The target was the ERV/ALR sulfhydryl oxidase domain of ERV1, an FAD-linked enzyme from rice (Oryza sativa subsp. japonica). Its binding site was mostly helical, mixing nonpolar and charged side chains, with loops contributing further surface.

Target sequence: APLTKEEVGRATWMLLHTIAAQFPDEPTRQQRRDARELMAIISRLYPCKECAEHFKEVLKANPVQAGSQAEFSQWLCYVHNVVNRSLGKPIFPCQRVNARW

Starting 71-residue minibinder: DRERLREFARRIFPGKENSAAVRLAELYAEDRERFASQMRDPESSPEVRELVRREREESGLDAEFFQFALS

Here is the predicted structure of the unmutated complex.
């Protein structure tokens, strides 16, 4: 079956959560800047044009929080829920996000 | 943007350049649509199947969170 833009978006979110799960516990200043740059790059590459504008607004309203792996993972979960809520999708309880195991 | 994504993925994970997360980021940067197709059906690509398996083990993500990550 042909891929939809929604399927590409879901793969993008999976990648982002994978990156957050492996983000350093005590990131350097450069690593924090890299996390912000990554999110900016993703916002320009987001697969749905209508969704890309919404995503950029969400990032503007919710600046990247990358002071630790736990903070980045929680921030990403929150932003994912904001997007999912706008799309009528289920919300994940972010207290269940494990930073490390 | 694609080349910079690849470059940044490697830098964020110093000392983890061979991790499943870095390899997945490289595949995404190379071809987002092919990456998404492989994620939809990982059995169609043995490399992707192994990377997904490794990532779940390395990250410790449970199945419920993994489904959220794909939502």
């Amino acid at each position: 079956a042909p891929l939809t833009k929604e399927e590409v978006g879901r793969a993008t979110w999976m990648l982002l959560h994978t990156i957050a799960a492996q983000f350093p516990d005590e990131p350097t200043r450069q690593q924090r800047r890299d996390a912000r740059e990554l999110m900016a790059i993703i916002s320009r590459l987001y697969p749905c044009k209508e969704c890309a504008e919404h995503f950029k607004e969400v990032l503007k309203a919710n600046p990247v929080q990358a002071g630790s792996q736990a903070e980045f993972s929680q921030w990403l979960c929150y932003v994912h829920n904001v997007v999912n809520r706008s799309l009528g999708k289920p919300i994940f309880p972010c207290q269940r996000v494990n930073a490390r195991w | 943007d694609r080349e910079r994504l690849r470059e940044f993925a490697r830098r964020i994970f110093p000392g983890k350049e061979n991790s499943a997360a870095v390899r997945l980021a490289e595949l995404y940067a190379e071809d987002r649509e092919r990456f998404a197709s492989q994620m939809r059906d990982p059995e169609s690509s043995p490399e992707v199947r192994e990377l997904v398996r490794r990532e779940r083990e390395e990250s410790g993500l449970d199945a419920e969170f993994f489904q959220f990550a794909l939502s």

All structures and binding effects here came from computation rather than experiment. Each variant made substitutions in the incumbent, the best binder so far, and was compared with it.

F66->W enlarged a helix 5 residue that only grazed target M14. It made predicted binding stronger, and the variant became the incumbent. W66 packed against M14, suggesting that the broader ring reached nonpolar surface that phenylalanine had barely covered.

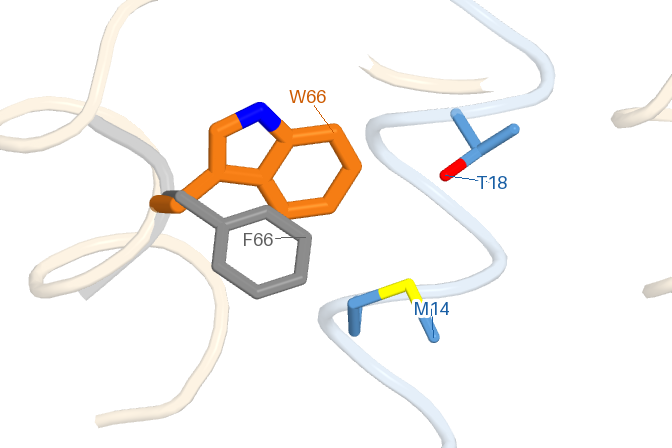
F66->W beside target M14 and T18, with the old side chain gray, the new one orange and target residues blue. Each close-up shows one of several predicted models, with close polar atoms joined by dashes; the text follows the consensus of the predictions, so the two can differ.

F13->R changed a loop residue resting on target I19 and Q22, while A36->F and S37->Y changed helix 3 near target L3 and V8. In the computational screen, the combination left binding about unchanged and was set aside. R13 and Y37 hydrogen-bonded to the target backbone, and F36 reached target A11 and P47. Lost packing on I19 may have offset these gains.

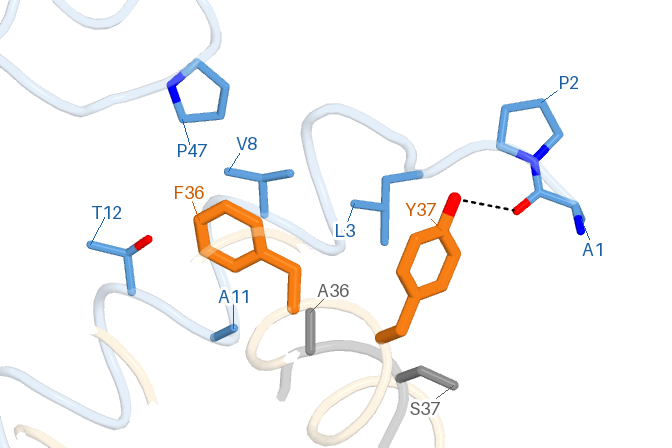
A36->F and S37->Y near target A1, L3, V8, A11 and P47.

F68->V shrank a helix 5 side chain nestled among target H17, C77, H80 and F92. The binder bearing it was predicted to stick far worse than the incumbent. No reliable binding arrangement emerged, probably because valine was too short to fill the ring's space.

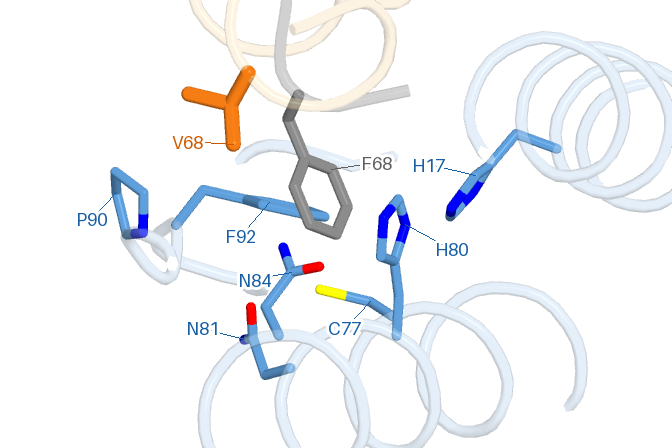
F68->V among target H17, C77, H80 and F92.

R11->Y in helix 1 and E64->Y in helix 5 replaced the salt-bridge partners of target D34 and R96, while L70->Y replaced a contact with target M14. The expected effect on affinity was severely detrimental. The binder could not be placed with confidence. Losing the charge pairs was a plausible cause, but no substitution was tested alone.

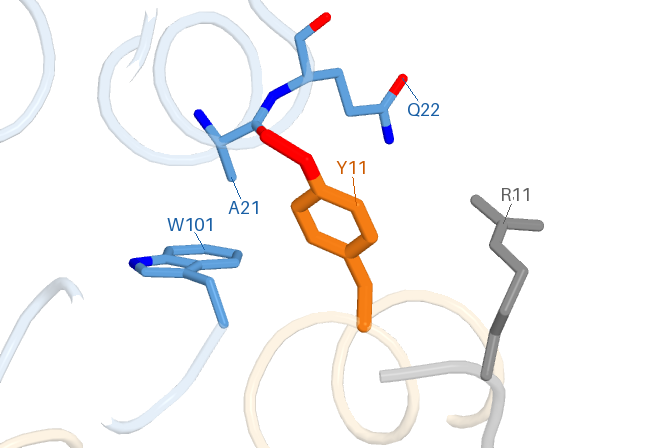
R11->Y, with the old binder overlaid on the new pose, near target A21, Q22 and W101.

L61->D put a charge on a loop residue that lay against target A21 and W101. This could be called neutral for predicted binding, and the incumbent stayed. D61 made no lasting target contact, so the leucine's packing appeared dispensable.

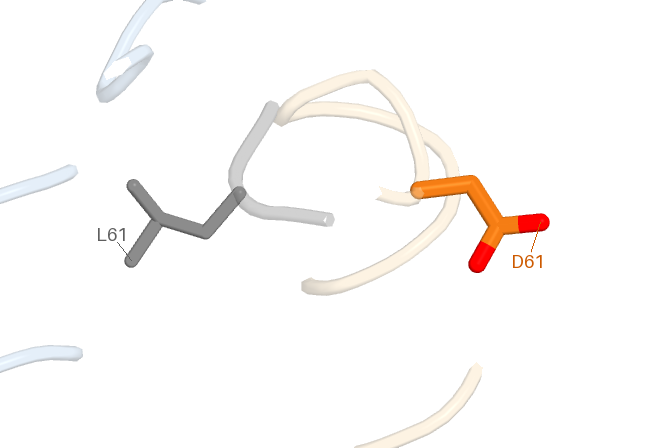
L61->D, with the old binder overlaid on the new pose and no target residue close enough to draw.

Y28->M altered a helix 2 residue that hydrogen-bonded to target T12 and touched target L15 and I42. With it came M39->F and L70->Y, both at contacts with target M14. Owing to the three together, the modelled complex weakened greatly and had no trustworthy geometry. Losing the tyrosine or crowding M14 could have been responsible.

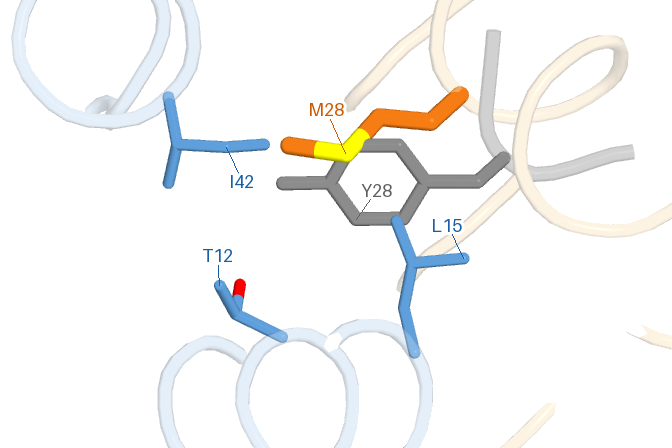
Y28->M beside target T12, L15 and I42.

D1->E lengthened the N-terminal partner of target R44, F35->W enlarged a helix 3 ring lying on target A11, M14 and L15, and F68->H changed the ring beside target H80 and F92. Together they made predicted binding far weaker, leaving the binder's placement uncertain. A need for a large nonpolar ring at position 68 would fit both this and the valine variant, though the other substitutions may have contributed.

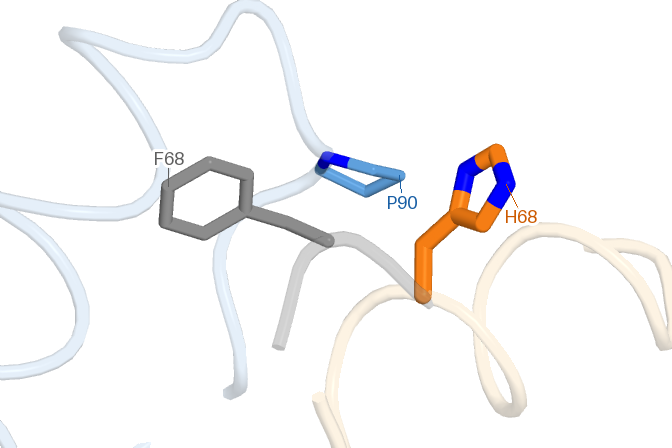
F68->H, with the old binder overlaid on the new pose, near target P90.

F13->Y added a hydroxyl to the loop ring on target I19 and Q22. The screen predicted essentially unchanged binding, so F13 stayed. Y13 kept that packing, reached target F23 and hydrogen-bonded to the I19 backbone. The new bond perhaps only repaid the cost of taking the hydroxyl out of water.

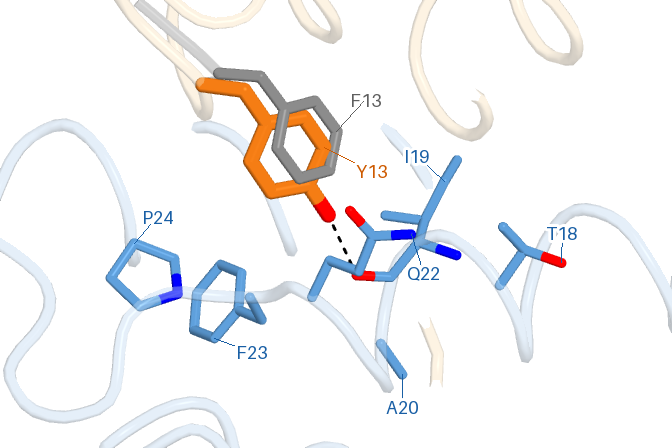
F13->Y beside target I19, Q22 and F23.

Y28->H placed a smaller, more polar ring where helix 2 met target T12, L15 and I42. This binder was expected to hold the target far less well than the incumbent. No dependable structure resulted. Histidine, like methionine earlier, probably could not match tyrosine's combination of reach, packing and hydrogen bonding.

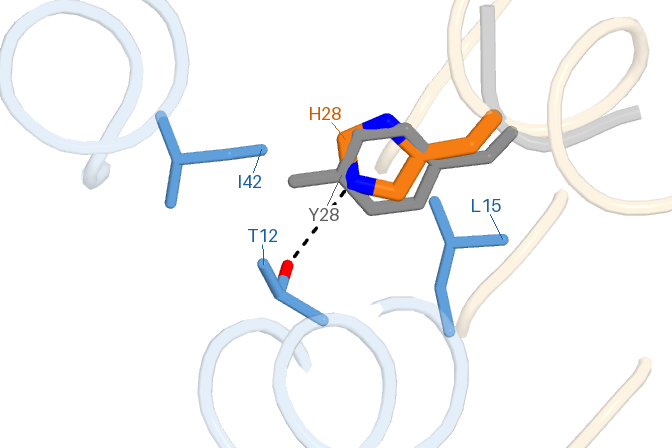
Y28->H beside target T12, L15 and I42.

A21->F in helix 2 and S59->A in helix 4 changed residues that brushed target Q22, while R32->P in helix 3 removed a hydrogen bond to the backbone of target L45. Little effect on affinity was expected, and the set was not kept. F21 lay against Q22, P32 met target P47, and A59 remained marginal, apparently an even trade.

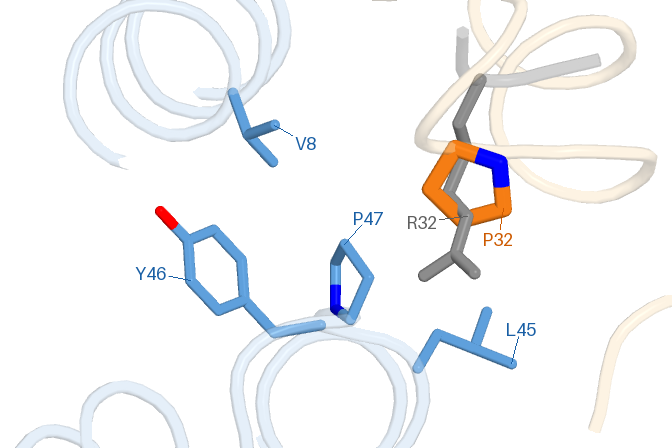
R32->P near target V8, L45, Y46 and P47.

E58->Q removed a helix 4 charge at the fringe of target Q22. It counted as a winner for predicted binding and joined the incumbent. Q58 still hardly reached Q22, so its own contacts did not explain the gain. Elsewhere, binder helix 1 picked up contacts with target Q31, D34 and L38.

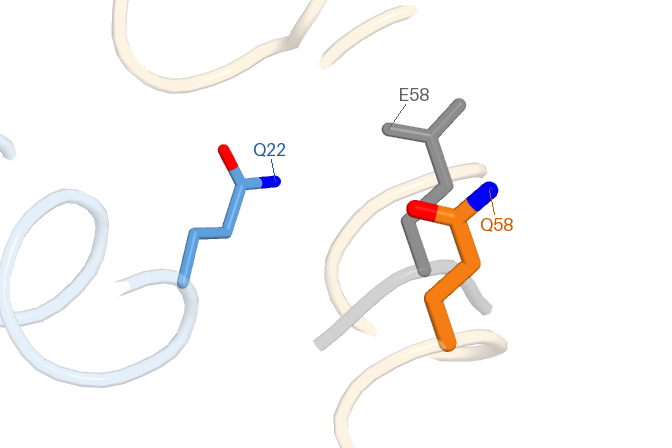
E58->Q beside target Q22.

A69->F enlarged a helix 5 residue that sat against target M14 and H17 and shared a backbone hydrogen bond with M14. Owing to this substitution, the modelled complex weakened, and A69 was retained. F69 lay instead on target C77, H80 and F92, the surface used by binder F68, suggesting that its bulk shifted the helix.

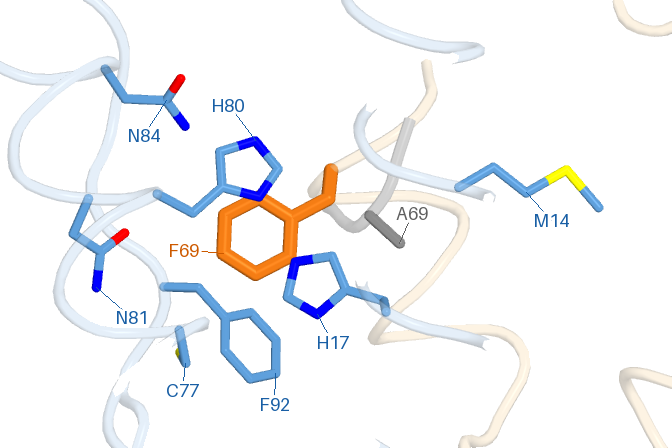
A69->F among target M14, H17, C77, H80 and F92.

F8->L changed a helix 1 ring lying on target D34, E37 and I41. It came with R32->P, at the contact with target L45, and E55->A, at a helix 4 residue that touched target T18 and hydrogen-bonded to target Q22. The trio made predicted binding far stronger and was carried forward. L8 exchanged I41 for target L38, P32 met target P47, and A55 only skimmed the surface. Binder R4 and L5 also gained contacts, so helix 1 may have seated better, but no single substitution could be credited.

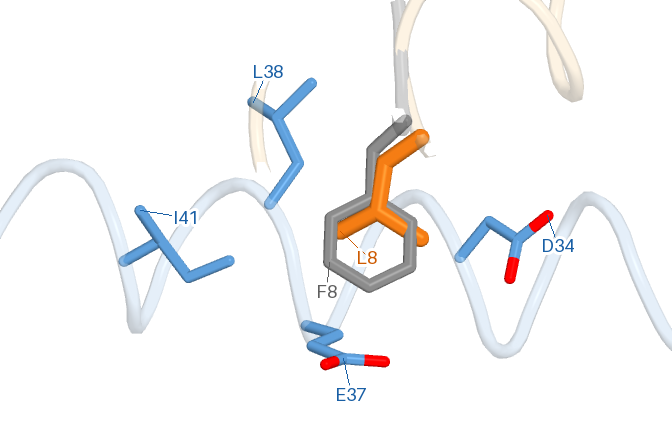
F8->L beside target D34, E37, L38 and I41.

F13->R, now alone, replaced the loop ring touching target I19, Q22 and F23. The screen predicted about the same binding, and the incumbent stood. R13 hydrogen-bonded to the Q22 backbone and lay along Q22 and target P24, which seemingly compensated for the lost aromatic packing.

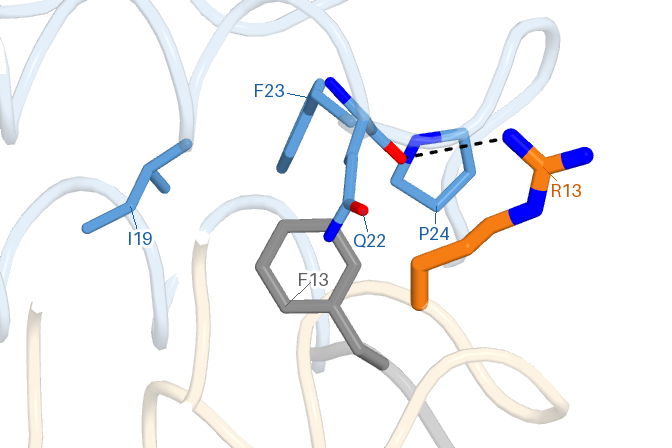
F13->R near target I19, Q22, F23 and P24.

I12->L altered a helix 1 contact with target F23, Q31 and D34, while S37->A and Q58->E changed residues in faint contact with target L3 and Q22, respectively. The resulting binder was predicted to stick about as well as the incumbent and was not adopted. L12 kept similar neighbours, as might be expected of an isomer. Restoring E58 carried no evident cost in this company, so glutamine's advantage may have depended on context.

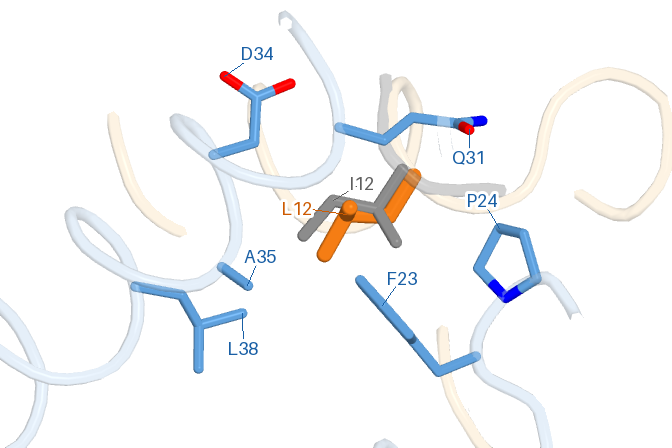
I12->L among target F23, Q31, D34 and L38.

A21->S added a hydroxyl where helix 2 rested on target I19 and Q22. No appreciable effect on affinity was expected, and alanine stayed. S21 formed hydrogen bonds with Q22 and the backbone of target T18, which probably just replaced bonds to water.

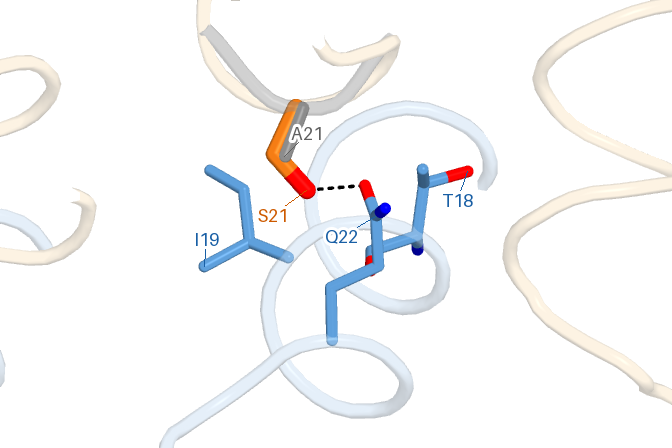
A21->S beside target T18, I19 and Q22.

The best design overall carried F8->L, R32->P, E55->A, E58->Q and F66->W. It was predicted to bind far better than the start, with a confidently modelled interface.

Final sequence: DRERLRELARRIFPGKENSAAVRLAELYAEDPERFASQMRDPESSPEVRELVRRAREQSGLDAEFWQFALS

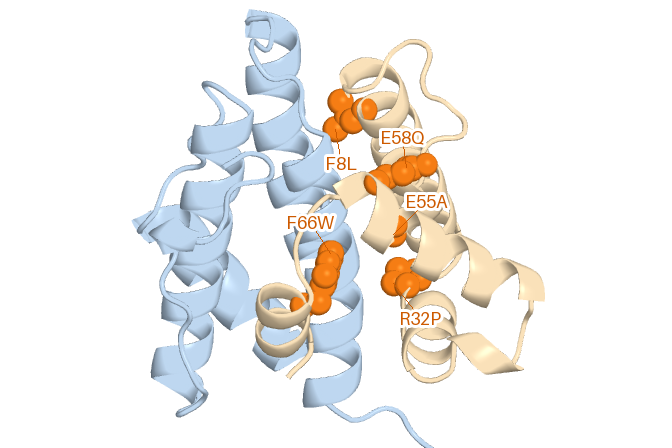
The final complex, with the target pale blue, the binder pale orange and side chains that differ from the start as orange spheres.

The predictions favored a binder with two aromatic anchors: Y28 against target T12, L15 and I42, and F68 against target H80 and F92. Near target M14 and H17, they preferred a broad ring at binder position 66 and a small side chain at 69. They also favored binder L8, P32 and A55 as a set and, less certainly, an uncharged Q58. Keeping the salt bridges from binder R11 and E64 to target D34 and R96 looked prudent, though neither was tested alone.

Binder positions 13, 21 and 61 tolerated quite different chemistry, and extra hydrogen bonds around target Q22 brought no predicted gain. The changes to avoid were smaller or more polar replacements for the two anchors, and bulk at position 69.